Mutations in a nanobody designed against a HIT domain-containing protein

The target was a HIT domain-containing protein from the Terrabacteria group.

Target sequence: MPDECSLCHPDLAPKLMTSEAWMLILNHNQNLLGKCFLALNRHLEAVTALTTEEWLDLQVHLRRATDMLISAFQPDHFNYAFLQNQDRHVHLHIMPRYAAPRTFGGSTFIDPDYPSHYAVPAPVHRLPTGQFAALAGYLQQRLQ

Starting nanobody, numbered sequentially along the chain: EVQLVESGGGLVQAGGSLRLSCVASGITLSDDVLAWYRQPPGNERDWVATIDKDETFYADSVKGRFTVSRDNAKNTLYLQMNSLEPEDTATYYCWDFNKKIWGQGTLVTVSS

Predicted structure:
């Protein structure tokens, strides 16, 4: 139901980036440092129903998001996935992968399963609100 | 009504200083995570600084020049801006992460 879809009615919180068709949103669970997703600006549940224009806009902005994460943390690999198991609204997960630990804001981040499949279910690593906000701001500065 | 109201903007020469204030009404800011953002002309709103209790965080472009602080007795968030540069020209907004509200903005113009 569109009225109950959180991605149709995102709160007023700052996004990392918005485009004509997509919003780049930092994931609240930072088990993988910089994990974020691109959510479609309209409610659509089938990836195969994206328009040509939406696909082209995704190409541009996925590159921008990836370059942002490279500039920020130099991940060793990326996993990209449309999953939509709980939120059916089209969104593309961007999961940076790390062979060695990274630090941000006094916290240490590890990817214990690298180079294997990321953990399912994801372990929970929620940052305090101030650190999460700082991470989002740090990433936003690295968007070109 | 619940509002955040910024003030202290204006025209200043490069190298000068300004202090911005963000006063809350209808809510208490004292435990909230608060931030300053700015929107340069023709651009998106960029993060400037965040304060969370005793911790402060700054964008690279303002670190060392800007200081975020709060005064709980006055229910006010501050941004002290020193060594201002023309690139600091923007409308400055305060944001409350807990209550998810923006202020109306205050314009800062830094002339060369």
């Amino acid at each position: 139901m569109p009225d109950e879809c959180s991605l149709c009615h995102p709160d007023l919180a700052p996004k990392l980036m918005t485009s004509e068709a997509w919003m780049l949103i930092l994931n609240h669970n930072q088990n993988l440092l910089g994990k974020c997703f691109l959510a479609l600006n309209r409610h659509l549940e089938a990836v195969t129903a994206l328009t040509t224009e939406e696909w082209l806009d995704l190409q541009v902005h996925l590159r921008r998001a990836t370059d942002m994460l490279i500039s920020a943390f130099q991940p060793d690999h990326f996993n990209y996935a449309f999953l939509q198991n709980q939120d059916r609204h089209v969104h593309l997960h961007i999961m940076p992968r790390y062979a060695a630990p990274r630090t941000f804001g006094g916290s240490t981040f590890i990817d214990p399963d690298y180079p294997s499949h990321y953990a399912v279910p994801a372990p929970v690593h929620r940052l305090p609100t101030g650190q999460f906000a700082a991470l989002a701001g740090y990433l936003q500065q690295r968007l070109q | 009504e619940v509002q955040l109201v910024e003030s202290g903007g204006g025209l200043v020469q490069a190298g000068g200083s300004l202090r911005l204030s963000c006063v809350a009404s209808g809510i208490t800011l004292s435990d909230d995570v608060l931030a300053w953002y700015r929107q340069p002309p023709g651009n998106e709103r960029d993060w400037v600084a965040t304060i969370d209790k005793d911790e402060t965080f700054y964008a690279d472009s303002v670190k060392g020049r800007f200081t975020v602080s709060r005064d709980n007795a006055k229910n006010t968030l501050y941004l002290q801006m020193n060594s201002l540069e023309p690139e600091d020209t923007a409308t400055y907004y305060c944001w409350d992460f807990n209550k998810k509200i923006w202020g109306q903005g205050t314009l800062v113009t830094v002339s060369s």

Nothing was tested at the bench, so all structures and effects on binding are computed predictions.

The first trial made p.Thr50Lys in CDR2, where threonine only grazed target Gly130 and Ala133. The variant was far inferior to the starting design by the score. It could not be placed reliably on the target, perhaps because a long, charged side chain had no room against that helix. The starting design remained the template.

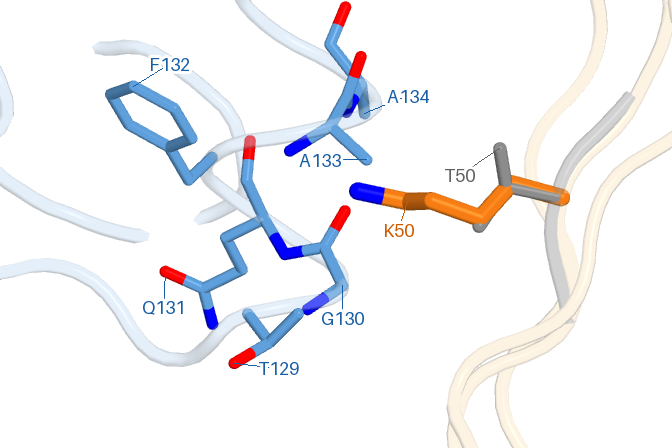
p.Thr50Lys laid onto the earlier pose beside target Thr129 to Ala134, with the old side chain gray, the new one orange and target residues blue. Here and below, any dashes link polar atoms that lie close in one sampled model; the text goes by what most predictions agree on, which may be fewer bonds.

Trial 2 introduced p.Ala59Arg at a CDR2 alanine resting against target Gln141. This was predicted to bind much more tightly and became the template. Arginine kept the Gln141 contact, while binder Asp52 lost its hydrogen bond to the backbone of target Gly130. A longer polar side chain may suit this glutamine-bearing surface, but the contacts did not explain so large a gain.

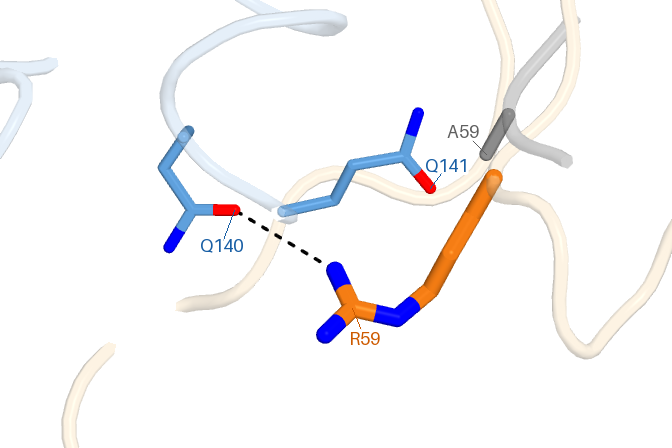
p.Ala59Arg with target Gln140 and Gln141.

In trial 3, p.Phe97His replaced a CDR3 ring that lay on target Ala133. The mutation was expected to hurt and was dropped. Histidine touched target Thr129 instead, and binder Asp52 regained its bond to Gly130. The smaller, more polar ring was probably a poorer cover for the alanine's methyl group.

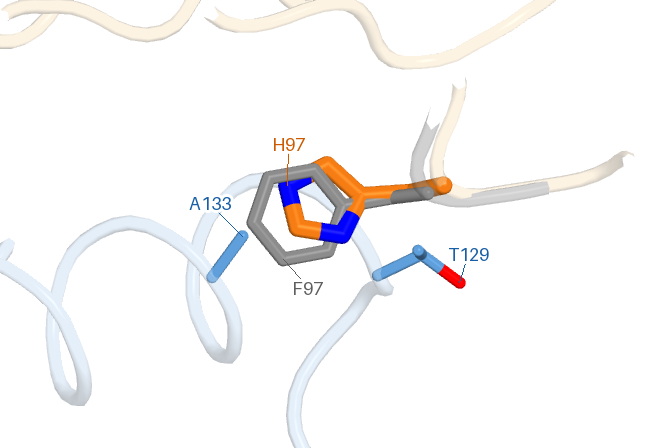
p.Phe97His with target Thr129 and Ala133.

Trial 4 combined p.Phe57Gln in CDR2 with p.Lys100Met in CDR3. Phe57 had leaned on target Ala134, and Lys100 had lain along target Asp11 and formed a salt bridge with it. The pair was expected to give a stronger binder, and both entered the template. Gln57 stayed on Ala134, while Met100 gave up the salt bridge and touched target Asp11 and Ala13. Added nonpolar contact may have compensated for the lost charge pair, but neither mutation could be credited alone.

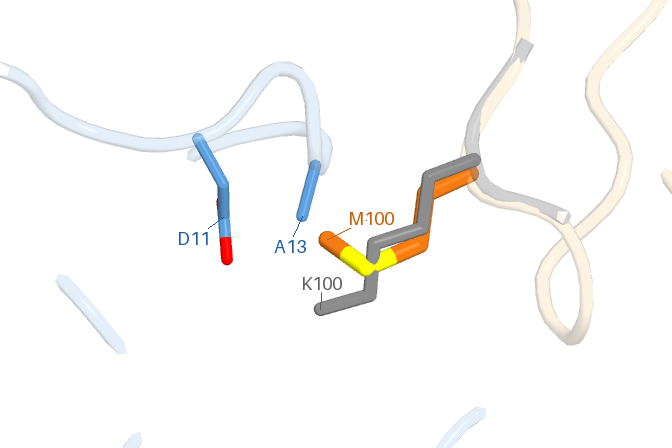
p.Lys100Met with target Asp11 and Ala13.

Trial 5, p.Arg59Gly, removed the side chain lying against target Gln141. Predicted binding was about the same, and arginine stayed. Glycine made no lasting contact, and hydrogen bonds from binder Asp46 and Trp47 to target Gln140, and from binder Asp60 to Gln141, disappeared. In exchange, binder Trp47 leaned on Gln140, binder Tyr58 made a backbone hydrogen bond with Gln141, and binder Asn98 met target Thr129. These rearrangements may have offset the losses, so arginine's own contact seemed dispensable.

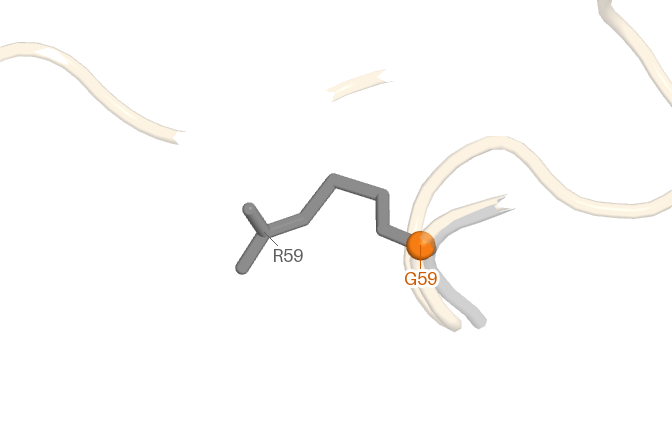
p.Arg59Gly, with the old binder laid onto the new pose and no target residue close enough to draw.

Trial 6 applied p.Phe97Leu to the ring over target Ala133. The variant was expected to be a far weaker binder and was discarded. The prediction settled on no dependable arrangement of the complex. Since leucine is also hydrophobic, the position apparently needed the breadth of a flat ring as well.

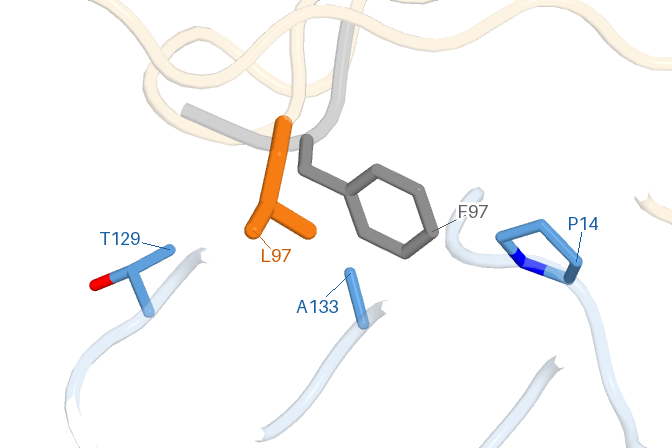
p.Phe97Leu with target Pro14, Thr129 and Ala133.

The mutation in trial 7 was p.Asp52Leu, at a CDR2 aspartate sitting against target Gly130. It was predicted to destabilize the complex, and the template was unchanged. Leucine only brushed Gly130. A glycine offers mostly backbone, so the nonpolar side chain probably found little to bury itself against.

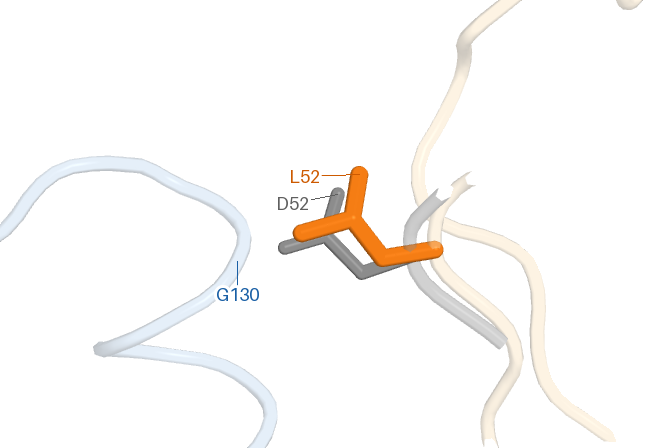
p.Asp52Leu with target Gly130.

Trial 8 made p.Asn98Pro in CDR3, where asparagine had just reached target Thr129. This proved far inferior by the score and was not kept. Proline held no stable contact, the nanobody shifted on the target, and framework Glu44 lost a hydrogen bond to target Thr18. Proline's restricted backbone may have distorted the loop that carries binder Phe97.

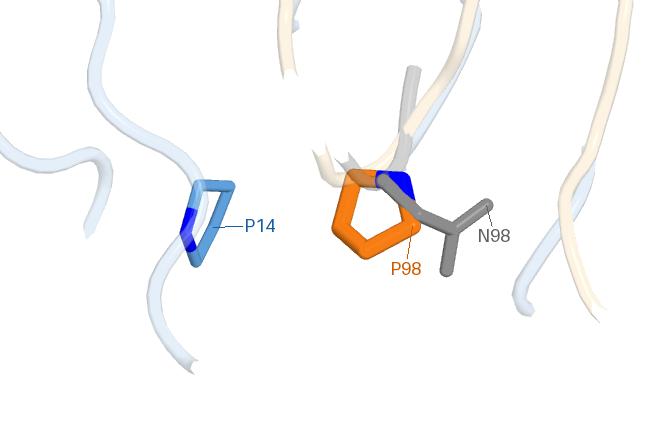
p.Asn98Pro near target Pro14, with the old binder laid onto the new pose.

In trial 9, p.Asp52Glu lengthened the acidic side chain on target Gly130. It was expected neither to help nor to hurt, so aspartate remained. Glutamate made only a glancing contact with Gly130, suggesting that a close fit there mattered little.

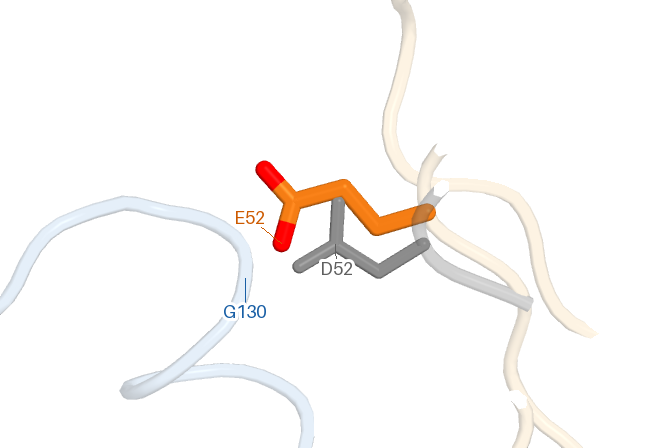
p.Asp52Glu with target Gly130.

Trial 10 exchanged the same aspartate on target Gly130 through p.Asp52Thr. The score left this level with the template, which was retained. Threonine also just skimmed Gly130. The charge thus appeared unnecessary, and the comparison with leucine suggested that polarity was what suited the position.

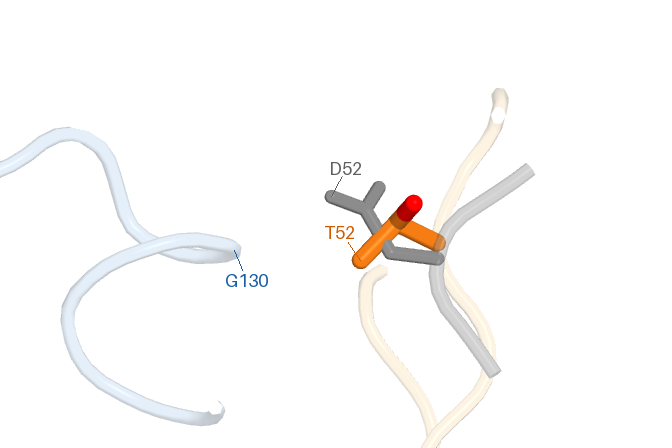
p.Asp52Thr with target Gly130.

Trial 11 paired p.Asp52Thr with p.Phe97Tyr, changing the residues on target Gly130 and Ala133, respectively. Predicted binding was essentially unchanged, and neither was adopted. Thr52 grazed Gly130, and Tyr97 covered target Thr129 as well as Ala133. In the framework, Glu44 gained contact with target Met17, and a backbone hydrogen bond from Arg45 to target Gln140 replaced the bond from Asp46. As threonine alone had been neutral, tyrosine seemed a fair substitute, probably because it preserved the six-membered ring.

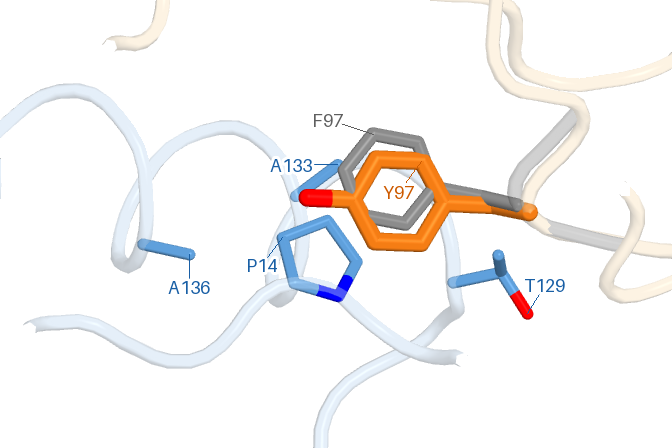
p.Phe97Tyr with target Pro14, Thr129, Ala133 and Ala136.

Trial 12 tested p.Phe97Trp, again at the ring resting on target Ala133. The variant was predicted to bind more tightly and took over as the template. Tryptophan kept Ala133 and added target Pro14, Phe132 and Ala136. Its double ring apparently spanned a nonpolar patch between the target's loop and helix, consistent with smaller side chains having done less well.

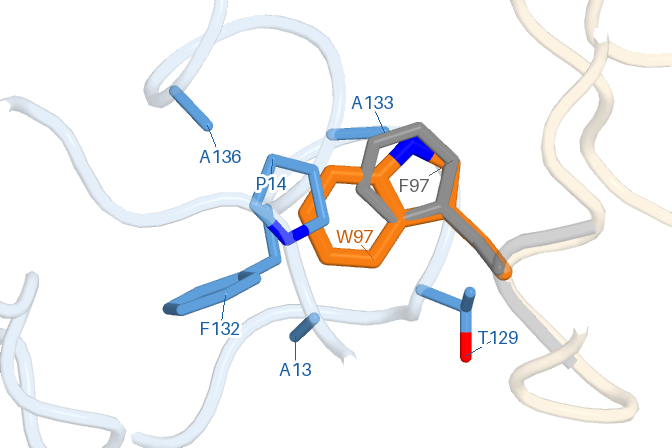
p.Phe97Trp with target Ala13, Pro14, Thr129, Phe132, Ala133 and Ala136.

In trial 13, p.Val33Arg altered a CDR1 valine nestled against target Thr129 and Gly130. It was predicted to destabilize the complex severely and was set aside. No trustworthy binding geometry emerged. As with lysine at binder position 50, a long, positively charged side chain probably could not fit where this helix came close.

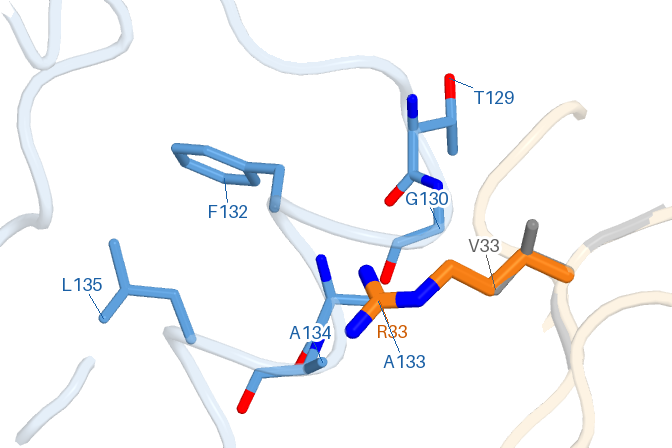
p.Val33Arg laid onto the earlier pose beside target Thr129, Gly130 and Phe132 to Leu135.

Trial 14 brought p.Met100Gln to the methionine lying across target Asp11 and Ala13. The variant was expected to bind about as well, and methionine was kept. Glutamine made only faint contacts with target Asp11, Leu12 and Ala13, which suggested that methionine's nonpolar contact contributed little by itself.

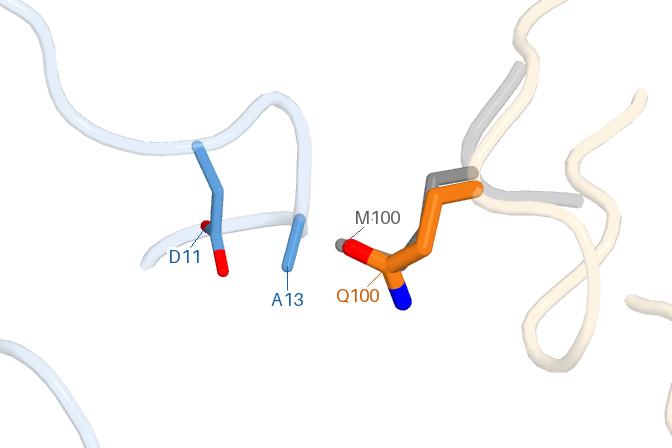
p.Met100Gln with target Asp11 and Ala13.

Trial 15 joined p.Asp52Tyr, at the aspartate on target Gly130, with p.Met100Lys, at the methionine on target Asp11 and Ala13. Together they were predicted to bind more weakly and were not carried forward. Tyr52 scarcely reached Gly130, while Lys100 restored the salt bridge to Asp11 but lost Ala13. Either mutation could have been responsible, and the salt bridge was not enough to preserve the predicted binding.

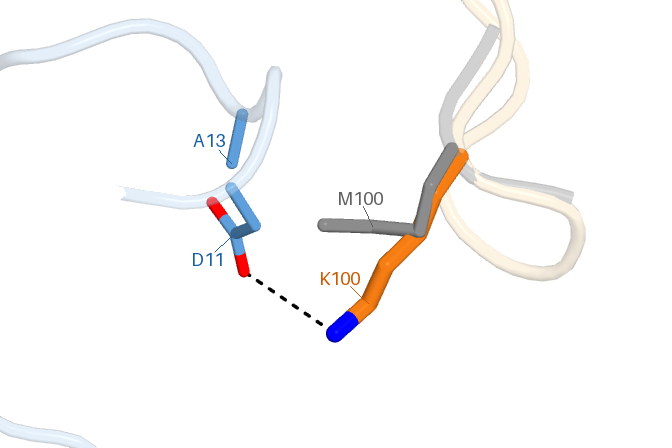
p.Met100Lys with target Asp11 and Ala13.

In trial 16, p.Tyr58Phe removed the hydroxyl from a CDR2 residue in marginal contact with target Gln141. The score did not separate the variant from the template, so tyrosine stayed. Phenylalanine was equally peripheral, and the hydroxyl presumably did little at the interface.

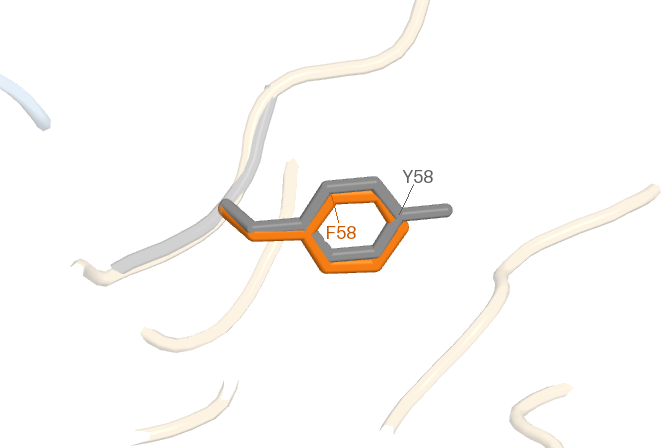
p.Tyr58Phe, with no target residue close enough to draw.

Trial 17 made p.Arg59Trp, at an arginine that in this template lay against target Gln141 and hydrogen-bonded to target Gln140. The mutation was expected to hurt badly and was rejected. Tryptophan retained the Gln141 contact without the hydrogen bond, and binder Asp60 gained contact with Gln141 while binder Trp47 lost it. Since glycine had been tolerated, crowding by the rigid ring seemed a likelier cause than the missing bond.

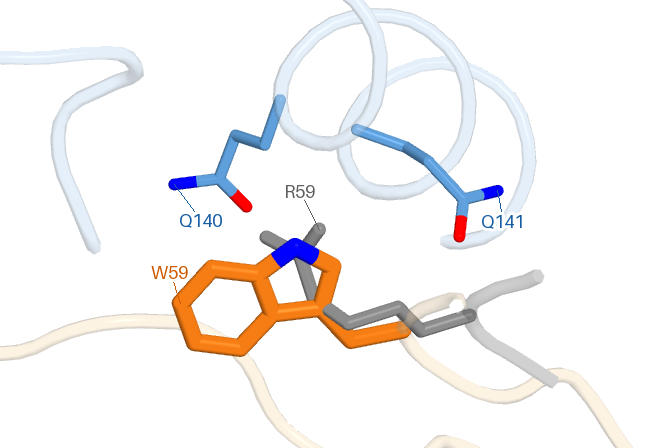
p.Arg59Trp with target Gln140 and Gln141.

The best design overall was the template from trial 12, carrying p.Phe57Gln, p.Ala59Arg, p.Phe97Trp and p.Lys100Met. It was far superior to the start by the score, and its interface was predicted with confidence.

Final nanobody: EVQLVESGGGLVQAGGSLRLSCVASGITLSDDVLAWYRQPPGNERDWVATIDKDETQYRDSVKGRFTVSRDNAKNTLYLQMNSLEPEDTATYYCWDWNKMIWGQGTLVTVSS

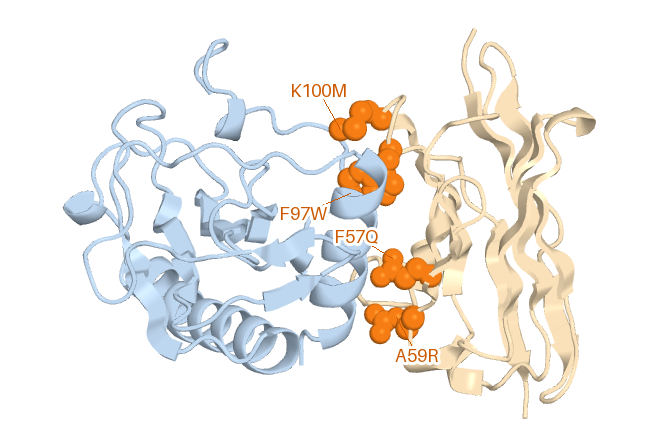
The whole final complex, with the target pale blue, the binder pale orange and side chains that differ from the start as orange spheres.

For this target, the predictions favored broad aromatic coverage of the patch formed by its Pro14, Phe132, Ala133 and Ala136, best supplied by tryptophan at binder position 97. Binder Tyr37, Trp95 and Trp102, none of them varied, also gathered on target Pro14, with Trp102 hydrogen-bonding to the backbone of target Leu12. Polar contacts lay on either side. Binder Glu44 bonded to target Thr18, Gln57 to the backbone of target Ala134, Asp46, Trp47 and Arg59 to target Gln140, and Asp60 to target Gln141.

Elsewhere on the binder, the predictions favored keeping compact Val33 and Thr50 near target Gly130, a modest polar residue at 52, and arginine at 59, although glycine did about as well. Methionine or glutamine served at 100, with no need for a salt bridge to target Asp11. They disfavored long, positively charged side chains at 33 and 50, leucine at 52, tryptophan at 59, histidine or leucine at 97, and proline at 98.